# Reading an antibody interface with a DUF503 protein

A loop proline, ringed by antibody side chains, marks the site on this target, a DUF503 domain-containing protein from Planctomycetota. The binder is an antibody Fv with a heavy chain (HC) and a light chain (LC), each numbered sequentially. Every structure and binding effect described here is computed rather than measured.

Target sequence: MLKVGILQLHIEIPWAESLKDKRSVIKSIKDKTRRRFNVSISEFDNLDVPNGASLAIVMAGTDAKYILGALDKFRETMREWPEANLIDHQVEIL

Starting design: VH: QVQLQQSGPRLVRPSQTLSLTCAISGDSIDSEGVSWSWIRQSPSRGLEWLGRTYLAVPWLDDYAVSVKSRITVNPDTSRNQFTLQLNSVTPEDTALYYCARGEKSRSSSTYTFDYWGQGTLVTVSS VL: QSALTQPASVSGSPGQSITISCTGTSSDVGKKGFVSWYQQHPDKAPKVLLYEVSKRASGVSSRFSGSKSGNTASLTISGLQAEDQADYHCSSRRGKSGYVFGGGTKLTVL

Modelled complex:
């Protein structure tokens, strides 16, 4: 009955030279994500890397198909994000 | 060849809404790696970026702080065009308005405005 | 409000080289790859010349070159020609999602 979707995104911020630069991009991603998608989002790795970030996006529900579709839509949003480049992703349903 | 064709009224009264349209040919408004901006030019402020829309599923937008409370940029995929709405205009909004395509550079994640419309001189006056 | 700083005008004779400066801050011009340059002839829309400080847009003559030191970018035009007479604008990304332009420089070819 309970299903949990986990999307990991690895992004590059080519222009960023400091953690302050990165945090401004990550804040924008988080803010716009929370306004548009019903998910939890946090940075989980590469916290000390100024030009890259690893983001976890988590959605709970009862329908794996809907969860996967929603996470896939979010991933496509990140492919076109104006301030960052999507490098890699991983998705799983528990 | 990409061309941006602007249309809209050239005279708008104070407190009304300025509305302009930019029709795109030679490209699709939902192309990857591009954004669609409005930029205005006046003698006192020079070139001033106002805002953009871009397809990141769904359509998202970014607006300059100076106009954020009054501006909307809307895509129209069925007509391959996008519009500017600027509410509650004052004489300070008198300017030459341009639409422009932004092309994202993956090496910097910044945009370059590579195609511009011809410009529409909008006067805000009683 | 705070445009990037450019000289109001510069002039040169045919065949000479001239340089136009664009000064900003560590939050815009000082960032890697943020600066672009646009040429604007009278009654025409701007046309991109350079992006990412020094990269030429498609079809732009190698007479146009760009550089940056600290928070100041420079556009250099070598072999000055009459058709180079125009306004020149620098631009940069500033902050999270905005763009800012310089006040513009009128180039007069004598």
């Amino acid at each position: 009955m309970l299903k949990v979707g986990i999307l990991q995104l690895h992004i590059e911020i080519p222009w960023a030279e400091s953690l302050k630069d990165k945090r401004s991009v990550i804040k924008s991603i988080k803010d716009k994500t929370r306004r548009r998608f019903n998910v939890s989002i946090s940075e989980f790795d590469n916290l000390d890397v100024p030009n890259g970030a690893s983001l976890a996006i988590v959605m709970a529900g009862t329908d794996a198909k809907y969860i996967l579709g929603a996470l896939d839509k979010f991933r496509e949003t990140m492919r076109e994000w104006p301030e960052a480049n999507l490098i890699d992703h991983q998705v799983e349903i528990l | 060849q990409v061309q941006l064709q602007q249309s809209g009224p050239r005279l708008v009264r104070p407190s009304q809404t300025l509305s302009l349209t930019c029709a795109i040919s030679g490209d699709s408004i939902d192309s990857e790696g591009v954004s669609w901006s409005w930029i205005r030019q006046s003698p006192s402020r020079g070139l001033e970026w106002l805002g953009r829309t871009y397809l990141a599923v769904p359509w998202l937008d970014d607006y300059a702080v100076s106009v954020k409370s009054r501006i909307t940029v809307n895509p129209d995929t069925s007509r391959n065009q996008f519009t500017l709405q600027l509410n509650s205009v004052t004489p300070e909004d008198t300017a030459l308005y341009y639409c422009a395509r932004g092309e994202k550079s993956r090496s910097s994640s910044t945009y370059t405005f590579d195609y511009w419309g011809q410009g529409t001189l909008v006067t805000v006056s009683s | 409000q705070s445009a990037l700083t450019q000289p109001a005008s510069v002039s040169g004779s045919p065949g000479q080289s001239i340089t136009i400066s664009c000064t900003g801050t560590s939050s815009d011009v000082g960032k890697k790859g943020f600066v672009s340059w646009y040429q604007q002839h009278p009654d025409k829309a701007p046309k991109v010349l350079l992006y990412e400080v020094s990269k030429r847009a498609s079809g732009v003559s190698s007479r146009f070159s760009g550089s940056k030191s600290g928070n100041t970018a420079s556009l250099t035009i070598s072999g000055l020609q009459a058709e180079d007479q125009a306004d020149y604008h620098c631009s940069s990304r500033r902050g999270k999602s905005g763009y800012v332009f310089g006040g513009g420089t009128k180039l007069t070819v004598l």

The proline is target P82, and HC R52, Y54, K104 and Y111 lie against it. Each mutant is compared with the parent sequence, meaning the best design up to that point.

## 1. HC K104I and LC F34I

What happens when isoleucine replaces both HC K104 in CDR-H3 and LC F34 in CDR-L1?

Predicted binding is reduced. In the parent sequence, HC K104 rests on target P82 and hydrogen-bonds to target N85 and the backbone of W81 and A84, while LC F34 lies against target W15. The mutant cannot be placed reliably, and the two effects cannot be separated. Neither replacement is kept.

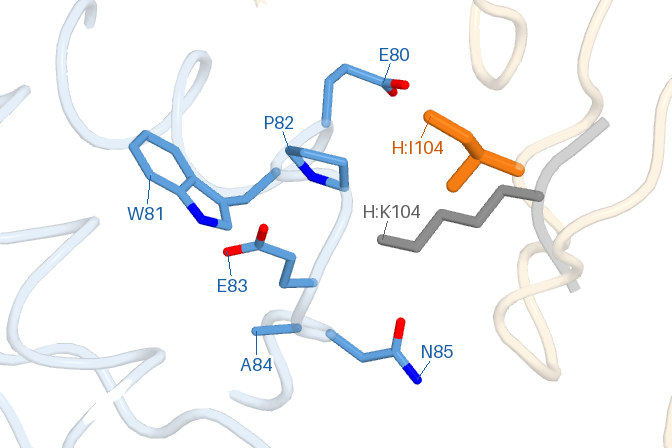
HC K104I is overlaid on the parent pose near target E80 to N85, with the old side chain gray, the new one orange and target residues blue. These views use one predicted model apiece and draw its polar contacts as dashes; some don't hold up in repeat predictions, and the text doesn't count them.

## 2. HC Y54F and HC K104I

How does HC K104I fare alongside HC Y54F in CDR-H2?

This pair is predicted to weaken binding and is dropped. HC Y54 contacts target P82 and hydrogen-bonds to target K32. Phenylalanine lacks its hydroxyl, just as isoleucine lacks the amine of HC K104. Lost hydrogen bonds are a plausible cause, but no dependable model shows which loss matters.

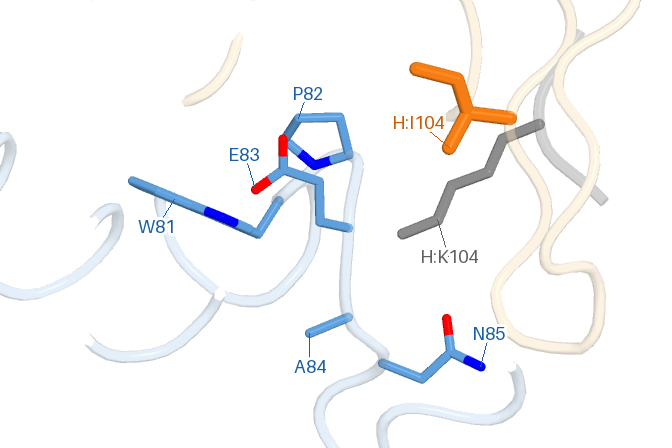
HC K104I is superimposed on the parent pose beside target W81 to N85.

## 3. HC D61T

What does HC D61T, which removes a charge from CDR-H2, do?

Predicted binding is essentially unchanged, and the parent sequence stays. The backbone of HC D61 hydrogen-bonds to target K32, whereas threonine makes no lasting contact. Elsewhere, HC R106 gains packing against target N85 and HC V57 loses it against target K73, so the shifts may roughly cancel.

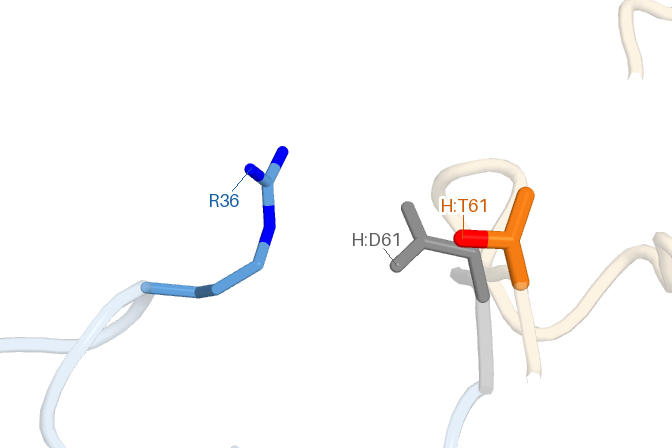
HC D61T is shown with target R36.

## 4. HC L60V

What follows from shortening a CDR-H2 side chain with HC L60V?

The modelled interface deteriorates, so leucine stays. HC L60 leans against target R36, and the mutant has no trustworthy placement. Valine is shorter and branches nearer the backbone, so it may fail to reach that surface.

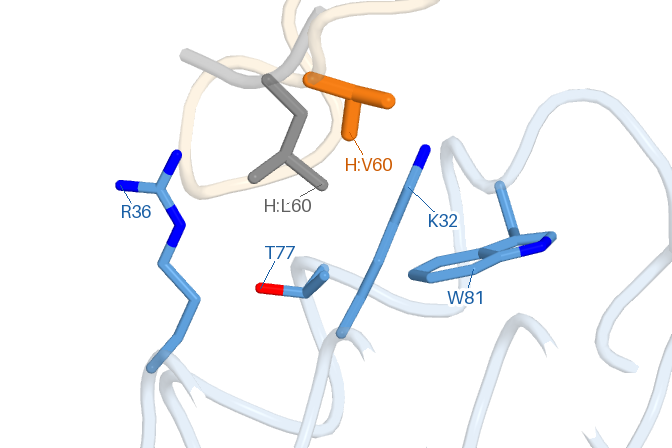
HC L60V is laid onto the parent pose with target K32, R36, T77 and W81.

## 5. HC E32S

How does the interface respond to HC E32S in CDR-H1?

Predicted binding is improved. HC E32 presses against target E80, putting two negative charges close together. Serine hydrogen-bonds to that same glutamate, probably turning a repulsion into an attraction. HC L60 also gains contact with target W81. This mutant becomes the parent sequence.

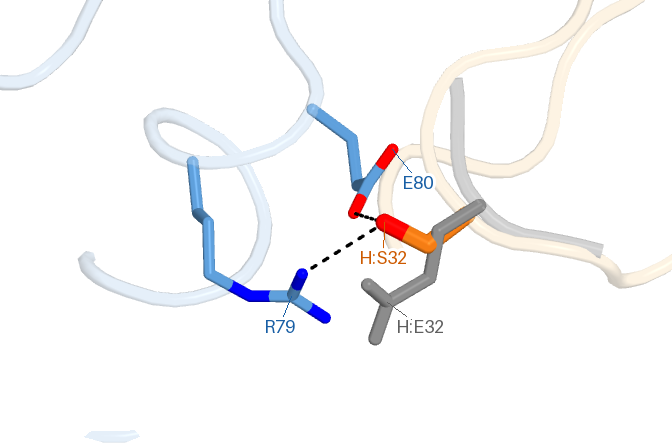
HC E32S appears beside target R79 and E80.

## 6. HC S108E

What is the effect of adding a charge to CDR-H3 with HC S108E?

The predicted effect is strongly negative, and serine is retained. HC S108 only grazes target P14 and W15, and the mutant yields no reliable complex. Such light contact does not explain so large a loss, though the loop may have little room for a longer, charged side chain.

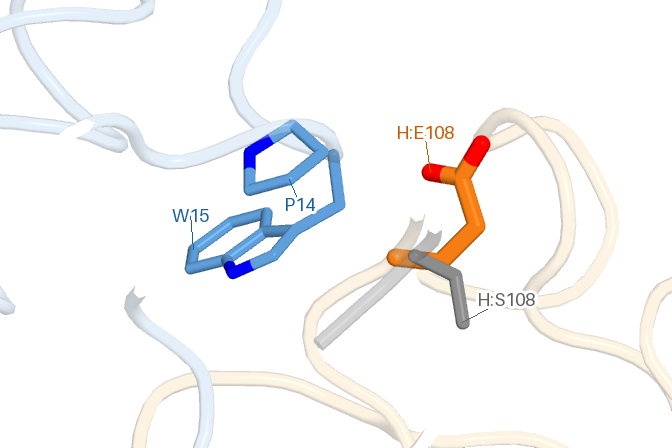
HC S108E is overlaid on the parent pose near target P14 and W15.

## 7. HC S108Y

What about an uncharged aromatic at the same position, HC S108Y?

Predicted binding is reduced, though less than with glutamate, and the replacement is discarded. Serine's faint contact with target P14 and W15 gives way to an uncertain arrangement. Both results fit a need for a small residue here, with negative charge perhaps adding a further cost.

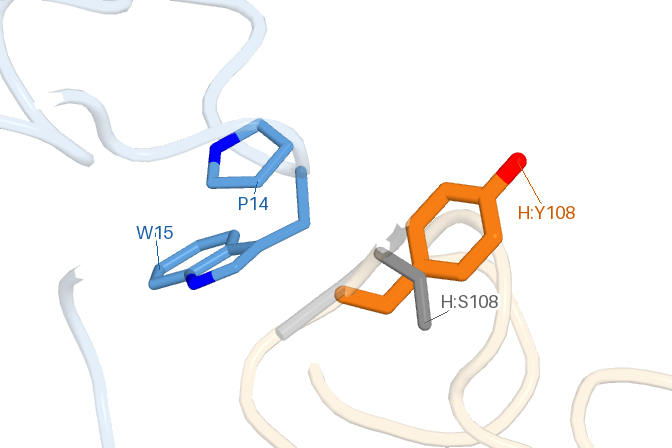
HC S108Y is drawn with target P14 and W15.

## 8. HC L55Y and LC K96P

What comes of combining HC L55Y in CDR-H2 with LC K96P in CDR-L3?

The modelled interface improves, and both replacements enter the parent sequence. HC residue 55 only brushes target E80 before and after, and LC residue 96 has no stable target contact in either form. HC D61 gains a backbone hydrogen bond to target K32, while HC P58 loses contact with target R36. An indirect effect on loop shape is possible, but neither replacement can be credited alone.

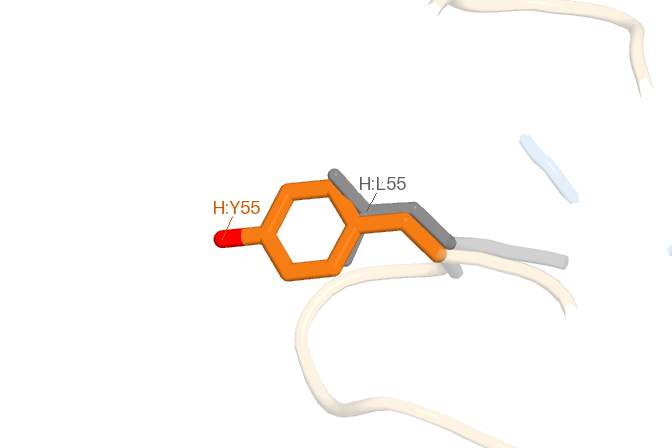
HC L55Y is shown with no target residue near enough to draw.

## 9. LC Y99R

How does LC Y99R, which puts a positive charge in CDR-L3, perform?

It is predicted to weaken binding, so tyrosine stays. LC Y99 hydrogen-bonds to target E83, but arginine forms no steady contact despite its complementary charge. The backbone bond between HC S109 and target E83 also disappears, as do the contacts of HC L60 with target W81 and HC D61 with target K32. Geometry seems to count for more than charge here.

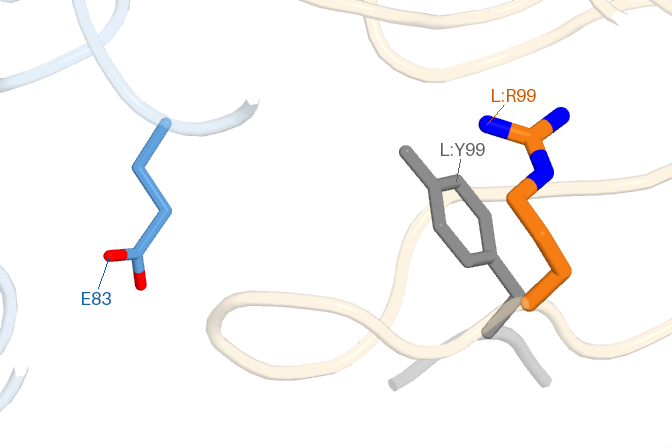
LC Y99R appears next to target E83.

## 10. HC K104Q

What happens with a neutral, polar side chain in CDR-H3, as in HC K104Q?

Predicted binding is sharply reduced, and the parent sequence stands. Lysine hydrogen-bonds to target N85 and the backbone of W81 and A84, while the mutant cannot be positioned with confidence. Glutamine can also donate hydrogen bonds, so lysine's reach or charge is probably what is missing.

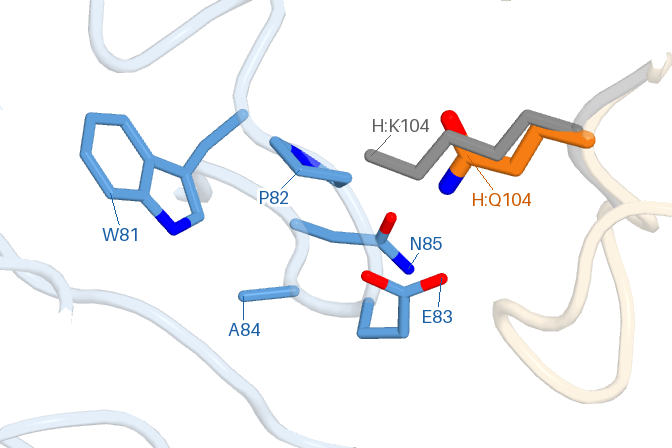
HC K104Q is set onto the parent pose alongside target W81 to N85.

## 11. HC A56R

What does a much longer side chain in CDR-H2, HC A56R, bring?

The predicted effect is about neutral, and alanine is retained. Both residues lie against target T77 and E80. Arginine adds a hydrogen bond to the backbone of target E80, but the backbone bonds from HC residues 56 and 57 to target T77 are lost, as are the bonds from HC S32 and G33 to target E80. New packing of HC P58 on target R36 and HC L60 on target K32 may help offset these losses.

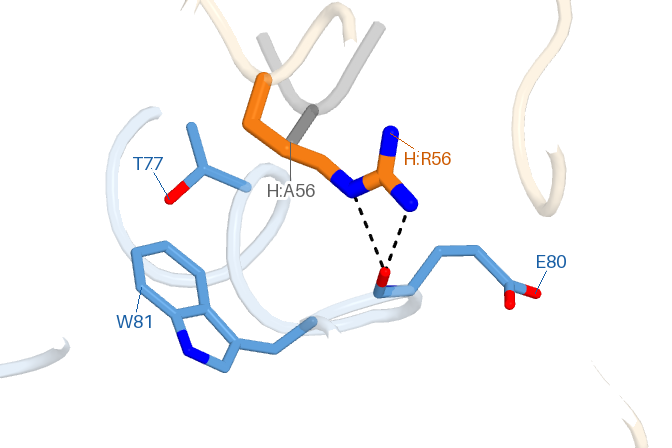
HC A56R is shown among target T77, E80 and W81.

## 12. HC A56R and HC V57I

What if HC A56R is joined by the neighbouring replacement HC V57I?

The modelled interface deteriorates badly, and neither is kept. HC A56 and V57 both hydrogen-bond through their backbones to target T77, and the valine touches target K73. The mutant has no dependable pose. Since HC A56R alone is about neutral, the cause appears to be the larger isoleucine, by itself or together with arginine.

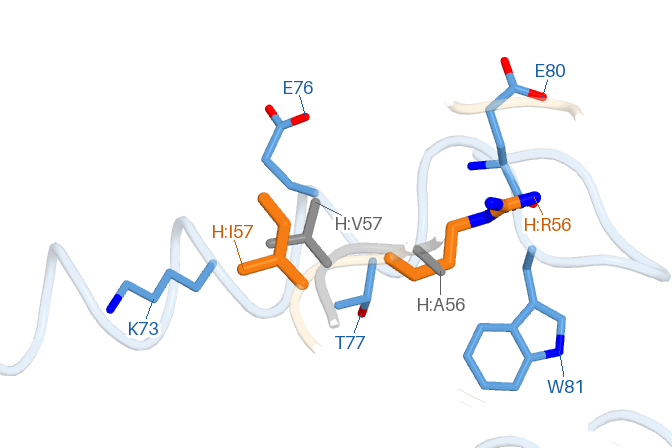
HC A56R and V57I are drawn with target K73, E76, T77, E80 and W81.

## 13. HC S107N and LC Y99F

How do HC S107N in CDR-H3 and LC Y99F in CDR-L3 fare together?

Their predicted effect is negative, so the pair is set aside. HC residue 107 skims target P14 either way. Phenylalanine loses tyrosine's hydrogen bond to target E83, and HC S109 loses its backbone bond to E83 and its packing on P14. Some packing is gained elsewhere, including LC R93 on target W15. The resemblance to LC Y99R suggests the missing hydroxyl matters, although this mutant does not isolate it.

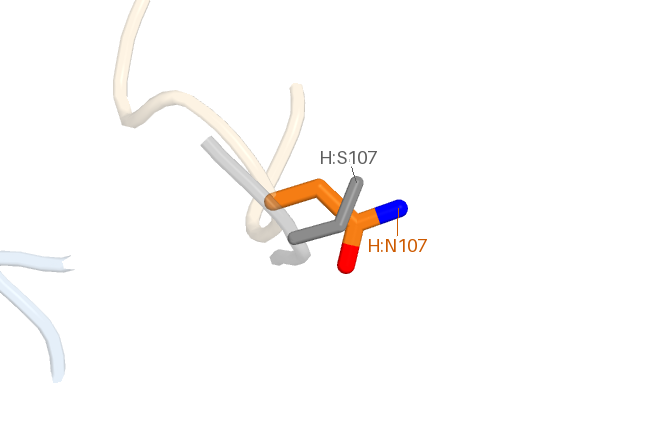
HC S107N appears without any target residue close enough to include.

## 14. HC P58F

What results from exchanging a CDR-H2 proline for an aromatic residue, HC P58F?

Predicted binding is greatly improved, and this mutant becomes the parent sequence. Proline contacts target F37, while phenylalanine lies against both F37 and R36. The larger ring probably covers more of this patch, since aromatic rings pack well with each other and with arginine. Next door, HC V57 gains contact with target E76 and gives up its backbone bond to target T77.

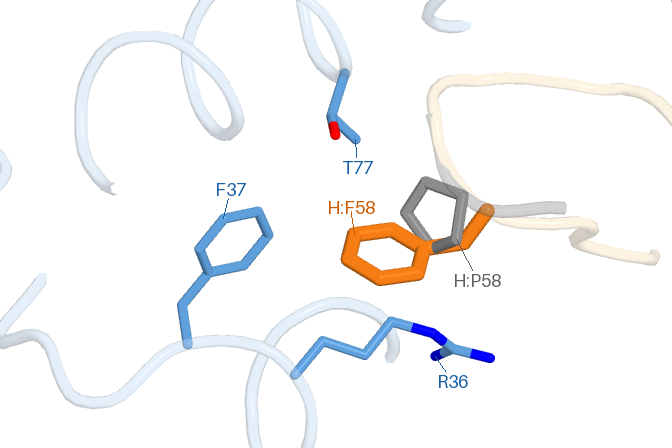
HC P58F is shown with target R36, F37 and T77.

## 15. HC K104G

What does removing a CDR-H3 side chain altogether, with HC K104G, do?

It is predicted to weaken binding severely, so lysine stays. Glycine has no side chain to reach target W81, A84 or N85, and no reliable complex emerges. As with glutamine, losing the long, charged hydrogen-bond donor is the likely cause, and glycine may also loosen the loop.

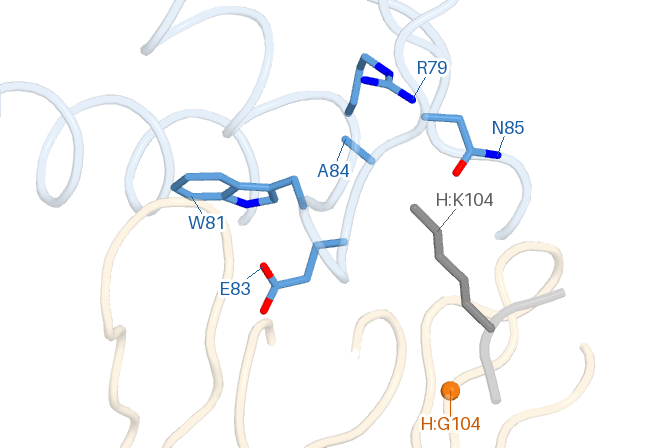
HC K104G is drawn with target R79, W81, E83, A84 and N85.

## The best design and what the target wants

The best design carries HC E32S, L55Y and P58F with LC K96P. Its predicted binding is much better than that of the starting design, and its interface is modelled with confidence.

Final design: VH: QVQLQQSGPRLVRPSQTLSLTCAISGDSIDSSGVSWSWIRQSPSRGLEWLGRTYYAVFWLDDYAVSVKSRITVNPDTSRNQFTLQLNSVTPEDTALYYCARGEKSRSSSTYTFDYWGQGTLVTVSS VL: QSALTQPASVSGSPGQSITISCTGTSSDVGKKGFVSWYQQHPDKAPKVLLYEVSKRASGVSSRFSGSKSGNTASLTISGLQAEDQADYHCSSRRGPSGYVFGGGTKLTVL

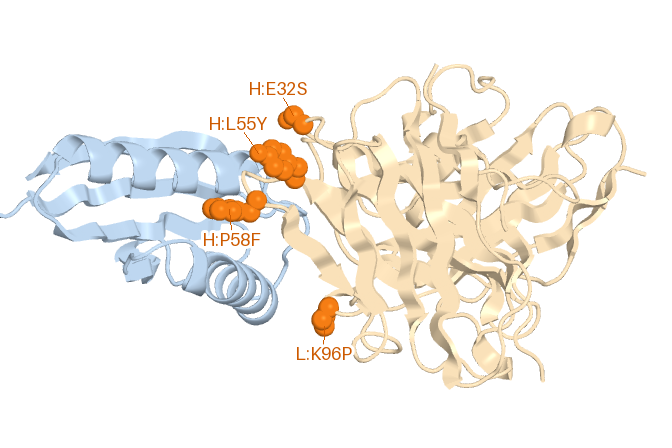
The whole final complex shows the target in pale blue and the binder in pale orange, with side chains that differ from the start as orange spheres.

The predictions favor a polar grip on the target stretch from W81 to N85. Lysine at HC 104 supplies hydrogen bonds there, while LC Y99, LC R93, HC R52 and HC S109 converge on target E83, and HC Y54 and Y111 rest against target P82.

Around that centre, they favor an aromatic ring at HC 58 for target R36 and F37, leucine at HC 60 for target W81, and a small, neutral hydrogen-bonding residue at HC 32 for target E80. The model also retains LC F34 against target W15, and salt bridges from HC D62 to target K32 and from LC K31 to target D21.

The predictions argue against placing an acid beside target E80, replacing HC K104 or LC Y99, enlarging HC S108, shortening HC L60, or enlarging HC A56 and V57 together.